The target is the sulfur carrier protein ThiS from Bacillaceae.

Target sequence: MKLLINGKERAVESKTLLDLMTELNVNGQLVVVELAGDIIPREQWSETELDEQKPVELVHFVGGG

Starting nanobody, numbered sequentially along the chain: EVQLLESGGGEVQPGGSLRLSCAASGFIDRYLGDSWYRQAPGKQREWVSTIFFDGGIPMAESVKGRFTISRDNAKNTLYLQMSSLRAEDTAVYYCARTYHGRDHSIHEAELVWGQGTLVTVKP

Here is the predicted structure of the unmutated complex.
Amino acid sequence: MKLLINGKERAVESKTLLDLMTELNVNGQLVVVELAGDIIPREQWSETELDEQKPVELVHFVGGG
Amino acid sequence: EVQLLESGGGEVQPGGSLRLSCAASGFIDRYLGDSWYRQAPGKQREWVSTIFFDGGIPMAESVKGRFTISRDNAKNTLYLQMSSLRAEDTAVYYCARTYHGRDHSIHEAELVWGQGTLVTVKP
């Protein structure tokens, strides 16, 4: 599917937020995810389905070193 | 608008313990979490630990096993329990509240800072 991620279109194979983090090789401990403006807790990522109509925002924290 | 006030700093011997507090007042939309940072004399401010809104707690490697971050939501207060303190932990410690603004062109977390509290670990 084609998702809008941080304002840019990207073709992904993932179906859930958790799968998306793996596909994008993102350290889930250092980001917060917003789905269509809603902040989604990490514990819900595996159950949260992606939708082409719902933009994804990955908010990165700089303190992960 | 949020205001943050740190307290609990002071002098301590090596191996000692301190508990820092950060009292928050006010409101900020799109809250993401709270953090501690520190700045030693002559050095850049460095990240210590974050407690996210959903309970995630990443920490800097230099403080793992010695520091514990926590938050009391009823008191709107962030804590940093420091133990096994070393001279290198001497710094001004700052709390920060993190939020995400509504500007779609900004993909980084934004911070509101406290004024800092000094921790001195004696040689």

Every structure and every effect on binding described here is predicted by computation, not measured.

What does H107R do to the starting design, our first parent? In CDR3, His107 lies against the target's Asn6 and Glu57, hydrogen bonds to both, and pairs backbone to backbone with target His60. The variant is a poorer predicted binder and cannot be placed reliably on ThiS. Arginine may be too long to reproduce the close polar contacts of the histidine ring.

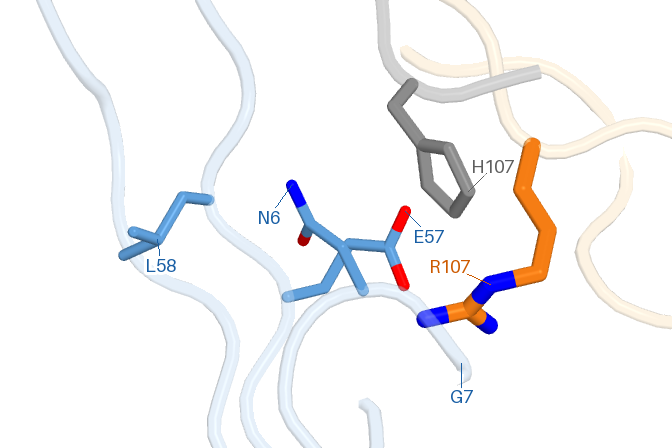
H107R laid onto the parent's pose, with the old side chain gray, the new one orange, and target Asn6, Gly7, Glu57 and Leu58 blue. Dashes in these pictures mark polar contacts in a single prediction; the text follows the consensus of the predictions, so the two can differ.

How does L32G in CDR1 fare? The binder's Leu32 rests on the target's hydrophobic Val32 and Phe61. Glycine here makes a poorer predicted binder, with no dependable model of the complex. Removing the side chain probably uncovers that nonpolar patch and may also loosen the loop.

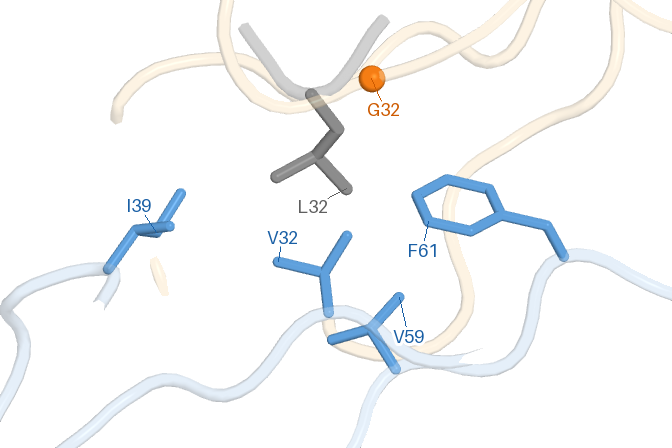
L32G beside target Val32, Ile39, Val59 and Phe61.

What happens when R30Y, F52S and F53V come together? Arg30 in CDR1 forms a salt bridge with target Glu34. In CDR2, Phe52 covers the target's Gln29, Val32, Arg42 and Phe61, while Phe53 meets its Val32, Ile39 and Pro41. The result is a poorer predicted binder whose placement is uncertain. Losing a charge and two aromatic rings could all matter, but their effects cannot be separated.

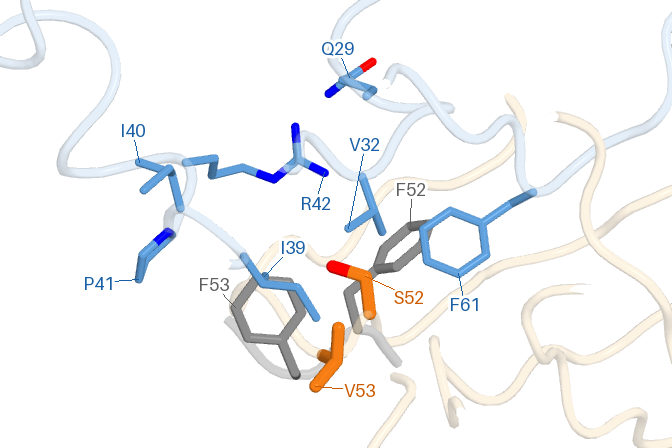
F52S and F53V near target Gln29, Val32, Ile39, Pro41, Arg42 and Phe61.

What about F53L alone? It changes the binder's ring that sits against target Val32, Ile39 and Pro41. This variant is a poorer predicted binder than the parent. Its contacts cannot be read with confidence, but leucine is also hydrophobic, so the site may depend on the size or flat shape of phenylalanine.

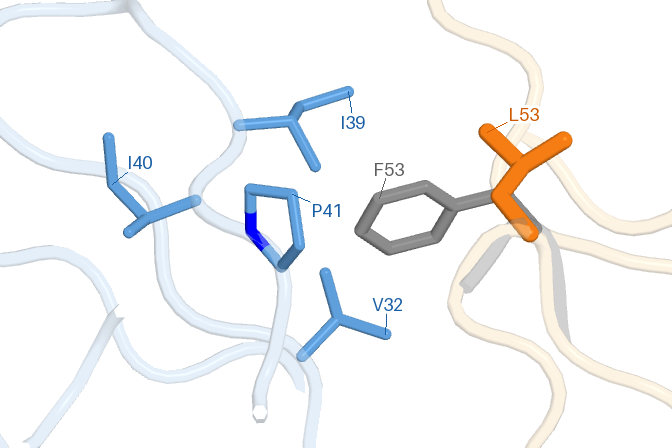
F53L overlaid on the parent's pose, with target Val32, Ile39, Ile40 and Pro41.

And how does F53Y compare? It adds a hydroxyl to the same ring, again facing target Val32, Ile39 and Pro41. Tyrosine also gives a poorer predicted binder, without a trustworthy pose. The hydroxyl may lack room or a polar partner, which together with the leucine result suggests a close fit around phenylalanine.

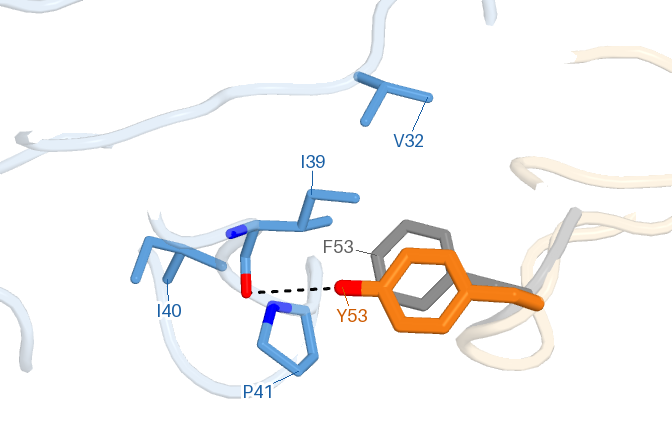
F53Y next to target Val32, Ile39, Ile40 and Pro41.

What follows from combining L32Y, T98F and H107V? The binder's Leu32 touches target Val32 and Phe61, Thr98 in CDR3 also reaches that Phe61, and His107 engages target Asn6, Glu57 and His60. Together they make a poorer predicted binder, and its position on ThiS is unresolved. The new rings might crowd each other, and valine cannot make side-chain hydrogen bonds, though neither explanation is isolated.

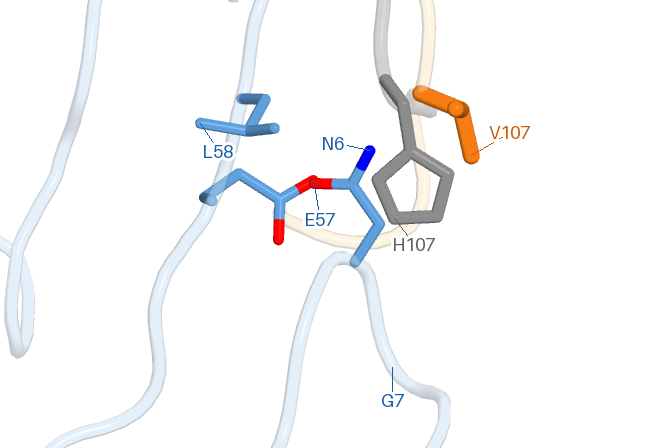
H107V with target Asn6, Gly7, Glu57 and Leu58.

How do T50I, D54E and A109V act as a set? In CDR2, Thr50 grazes target Phe61, while Asp54 lies against target Pro41 and holds Arg42 through a salt bridge and a hydrogen bond to its backbone. Ala109 in CDR3 touches target Phe61 and shares a backbone hydrogen bond with His60. The set yields a poorer predicted binder with no reliable placement. Each replacement adds bulk, so crowding is a plausible cause.

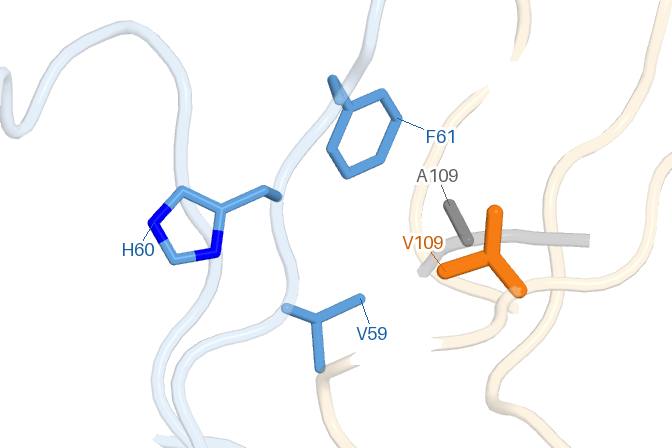
A109V superimposed on the parent's pose, near target Val59, His60 and Phe61.

What is the effect of P58A? The binder's Pro58, in CDR2, leans on target Leu30. The variant is a better predicted binder and becomes the parent. Ala58 only brushes Leu30, but the binder's Tyr37 and Leu111 now reach target Val62, and its His100 gains a hydrogen bond to target Glu57. Binder Asp54 loses some packing against target Arg42. Since the gains lie elsewhere, removing the rigid proline may let the whole nanobody settle differently.

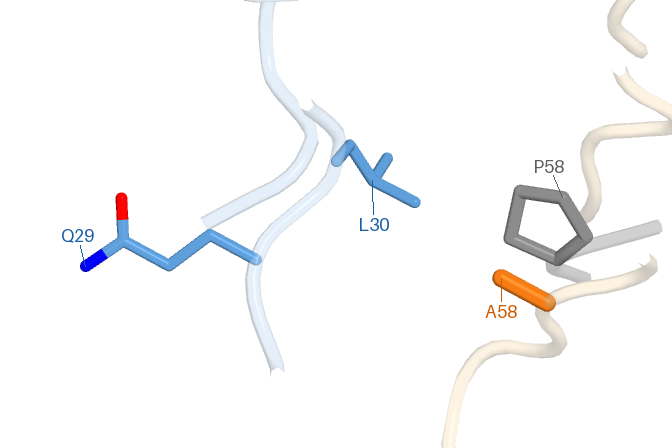
P58A beside target Gln29 and Leu30.

How does this parent respond to H100R? His100 in CDR3 hydrogen bonds to target Glu34 and Glu57 and lies against both, as well as Val59. Arginine makes a better predicted binder, which is carried forward. Arg100 keeps the Val59 contact and forms a salt bridge with Glu34, to which binder His104 now hydrogen bonds. A positive charge likely suits this acidic patch, although binder Leu32 loses touch with target Val59 and His107 loses its hydrogen bond to target Asn6.

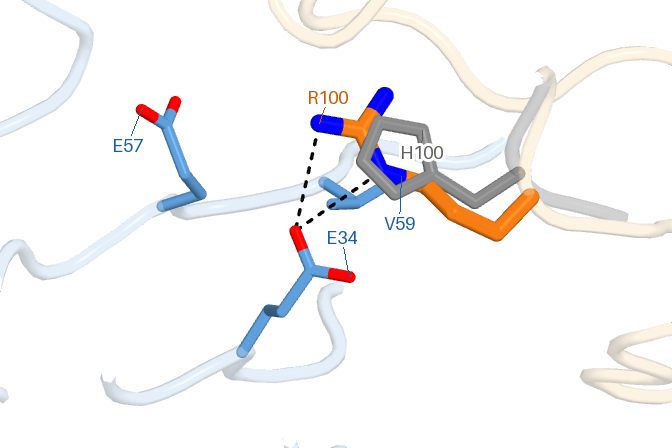
H100R among target Glu34, Glu57 and Val59.

What comes of T98A and A109P together with R100H, which restores the histidine? In the parent, Thr98 touches target Phe61, Arg100 pairs with target Glu34, and Ala109 bonds to the backbone of target His60. This combination is a better predicted binder and takes over as the parent. Ala98 still meets Phe61, and His100 hydrogen bonds to target Glu34 and Glu57. Pro109, lacking a backbone NH, gives up the His60 bond but nestles against target Val59 and Phe61. Elsewhere the binder gains packing through Leu32, Trp47 and Phe52 and loses some hydrogen bonds. Proline may steady CDR3 over this hydrophobic surface, but this variant alone cannot assign the credit.

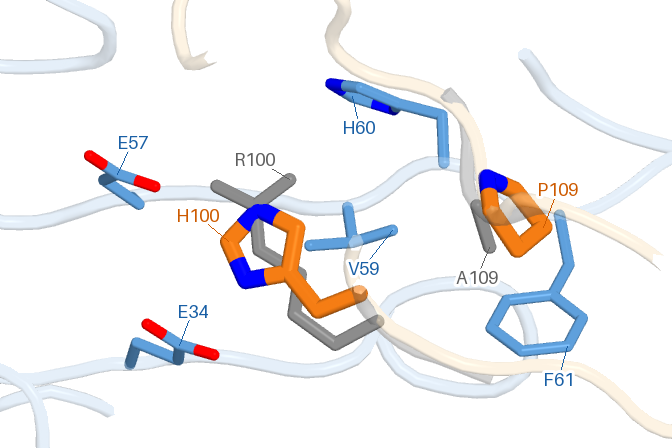
R100H and A109P with target Glu34, Glu57, Val59, His60 and Phe61.

What does F52P change? The binder's Phe52 now spans target Gln29, Leu30, Val32, Arg42 and Phe61. The variant is a far poorer predicted binder. Pro52 reaches only Leu30 and Phe61, and new contacts from binder Thr50 and Ala58 to target Leu30 do not compensate. Proline probably leaves a gap and may distort the CDR2 backbone as well.

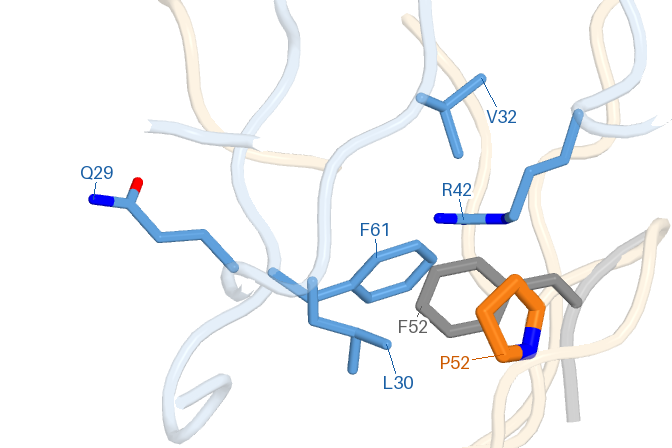
F52P facing target Gln29, Leu30, Val32, Arg42 and Phe61.

Where does H100Y lead? The parent's His100 hydrogen bonds to target Glu34 and Glu57 and touches Val59. Tyrosine leaves the design a poorer predicted binder. It lies against the same residues and bonds to Glu57, but no longer to Glu34, while binder His104 loses its own bond to Glu57. Both histidine and arginine offer Glu34 a polar partner, which may be what this position needs.

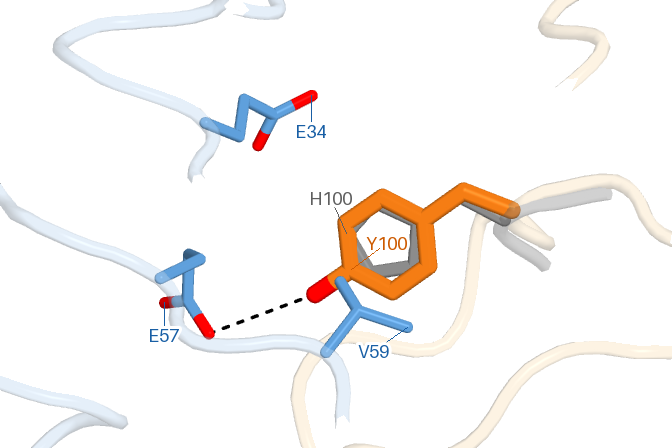
H100Y near target Glu34, Glu57 and Val59.

How does a variant with R30N, F53L and A98Y perform? Binder Arg30 pairs with target Glu34, Phe53 covers target Val32, Ile39 and Pro41, and Ala98 sits against target Phe61. It is a much poorer predicted binder, and no convincing complex emerges. F53L was already unfavorable alone in the starting design; the lost charge and a bulky ring in place of Ala98 may add to the cost.

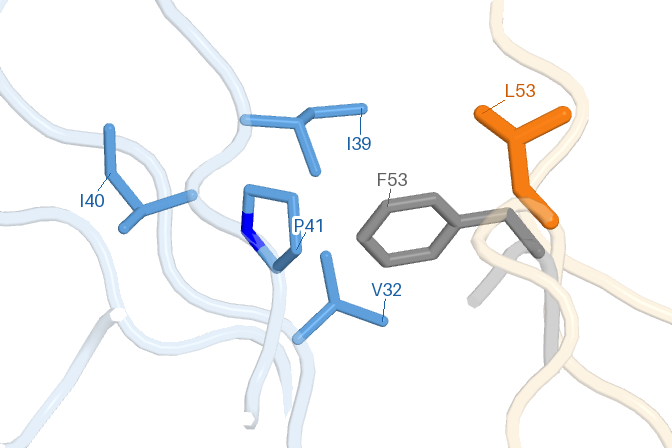
F53L against target Val32, Ile39, Ile40 and Pro41.

What happens with P109I? The binder's Pro109 rests on target Val59 and Phe61. A far poorer predicted binder results. Ile109 touches the same residues, so the local contacts do not explain the drop. However, binder His100 and His104 both lose their hydrogen bonds to target Glu57, suggesting that proline helps shape the rest of CDR3.

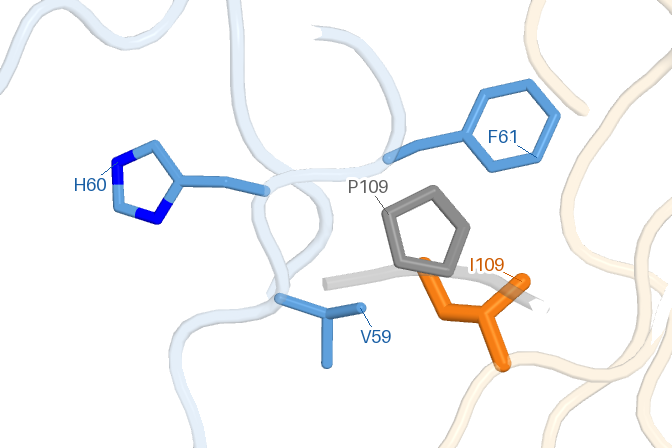
P109I alongside target Val59, His60 and Phe61.

What does D54N do? Binder Asp54 contacts target Pro41 and engages both the backbone and the charged side chain of Arg42. With asparagine, the design is a much poorer predicted binder, too uncertain in position for its contacts to be read. The two side chains are nearly the same size, so the missing negative charge is the likely cause.

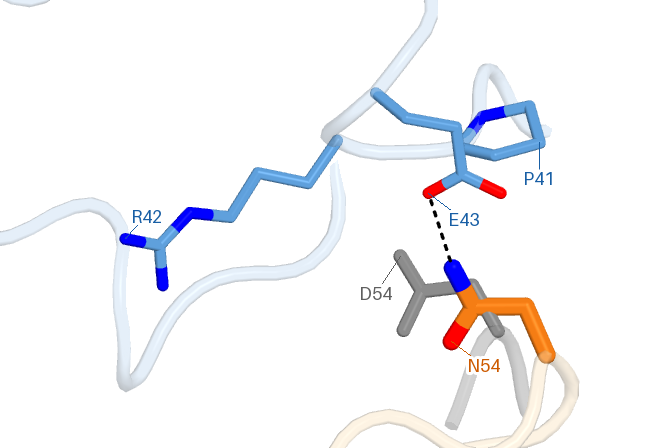
D54N beside target Pro41, Arg42 and Glu43.

How do Y31L, L32R and A58N fare together? Binder Tyr31 skims target Ile39, Leu32 sits among target Val32, Ile39, Val59 and Phe61, and Ala58 lightly touches target Gln29 and Leu30. They produce a far poorer predicted binder with no settled pose. Putting a charged arginine into a hydrophobic patch is a plausible cause, though the other replacements may contribute.

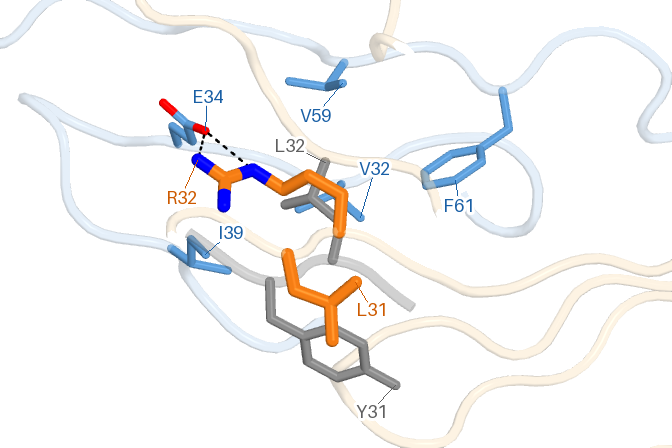
L32R and Y31L with target Val32, Glu34, Ile39, Val59 and Phe61.

What about T50V, F52S and G56A, all in CDR2? Thr50 meets target Phe61, Phe52 spreads over the patch around target Val32, and Gly56 just reaches target Arg42. This variant is a poorer predicted binder. Val50 keeps the Phe61 contact, Ser52 has only glancing contacts, and Ala56 settles against target Leu30 and Arg42. Losing the ring probably hurts, and the added methyl of Ala56 may offset part of that, but neither is tested alone.

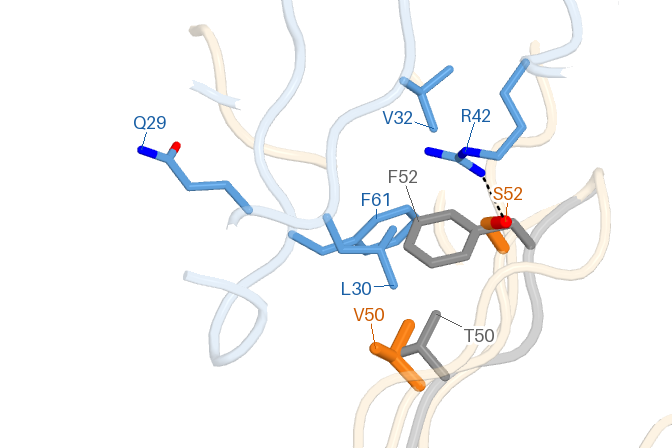
F52S and T50V near target Gln29, Leu30, Val32, Arg42 and Phe61.

How does F52L compare with the parent? The binder's Phe52 again starts in contact with target Gln29, Leu30, Val32, Arg42 and Phe61. Leucine makes a poorer predicted binder. It retains the hydrophobic partners Leu30, Val32 and Phe61 but misses Gln29 and Arg42, so it seems to do only part of the ring's job.

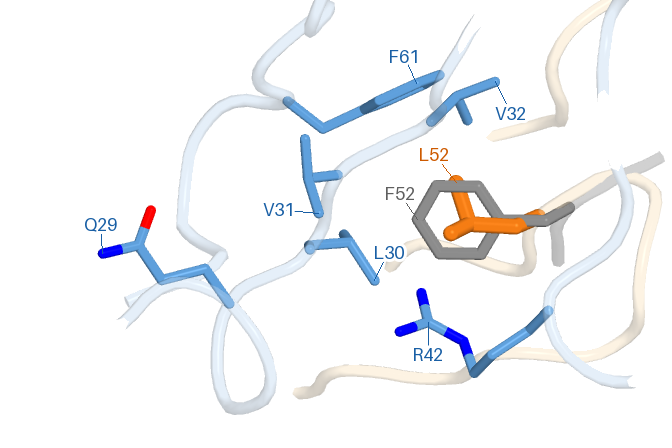
F52L amid target Gln29, Leu30, Val32, Arg42 and Phe61.

And what of F52K? It replaces the same ring, whose partners include the target's nonpolar Val32 and Phe61 and its charged Arg42. The lysine variant is a far poorer predicted binder. Lys52 hydrogen bonds to the backbone of target Gly28 and Val31, but keeps only Phe61 as a packing partner, and binder Asp54 loses its salt bridge to Arg42. A positive charge probably fits badly in a hydrophobic site beside an arginine.

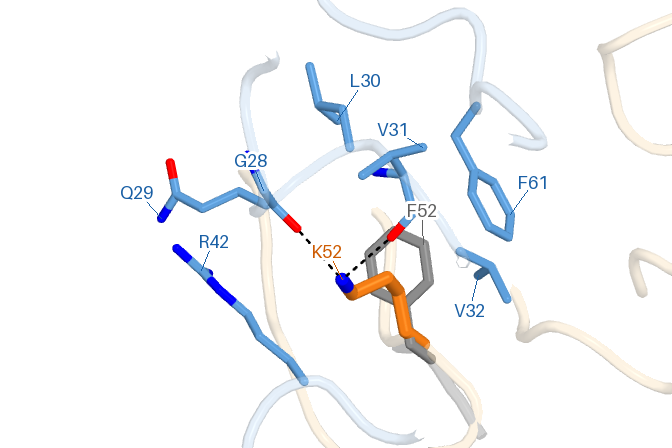
F52K with target Gly28, Val31, Val32, Arg42 and Phe61.

The best design overall carries P58A, T98A and A109P, with histidine back at position 100. It is a far better predicted binder than the start, and its interface is modelled with moderate confidence.

Final sequence: EVQLLESGGGEVQPGGSLRLSCAASGFIDRYLGDSWYRQAPGKQREWVSTIFFDGGIAMAESVKGRFTISRDNAKNTLYLQMSSLRAEDTAVYYCARAYHGRDHSIHEPELVWGQGTLVTVKP

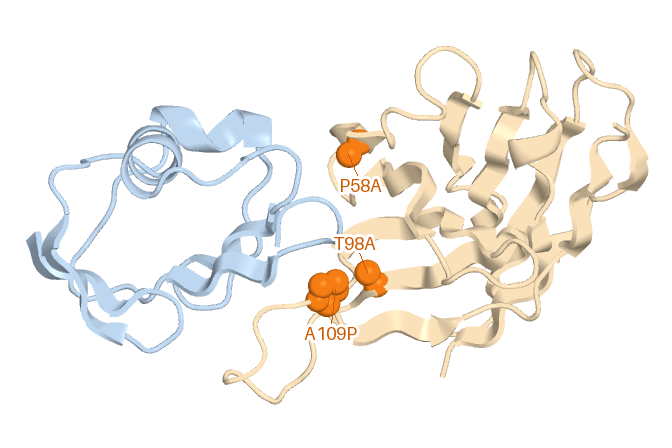
The final complex, with ThiS pale blue, the nanobody pale orange, and side chains that differ from the start as orange spheres.

The predictions favor a binder that covers the hydrophobic surface around the target's Val32, Ile39, Val59 and Phe61 with closely fitting nonpolar side chains: leucine at binder position 32 and phenylalanine at 52 and 53. They favor proline at 109, probably for loop shape as well as packing, and alanine over proline at 58. Alanine at 98 fits too, although its own contribution is untested.

Around that core, the favored design gives the target's charges a partner. Binder Asp54 meets target Arg42, binder Arg30 meets target Glu34, and the binder's His100 and His104 hydrogen bond to target Glu57, with His107 holding the backbone of target His60. Position 100 appears to need a side chain that bonds to Glu34, and arginine is the better predicted choice in the only direct comparison with histidine. The predictions argue against shrinking the aromatic rings, adding a hydroxyl at 53, stripping the side chain from 32, placing arginine at 107, neutralizing Asp54, or putting a positive charge into the hydrophobic core.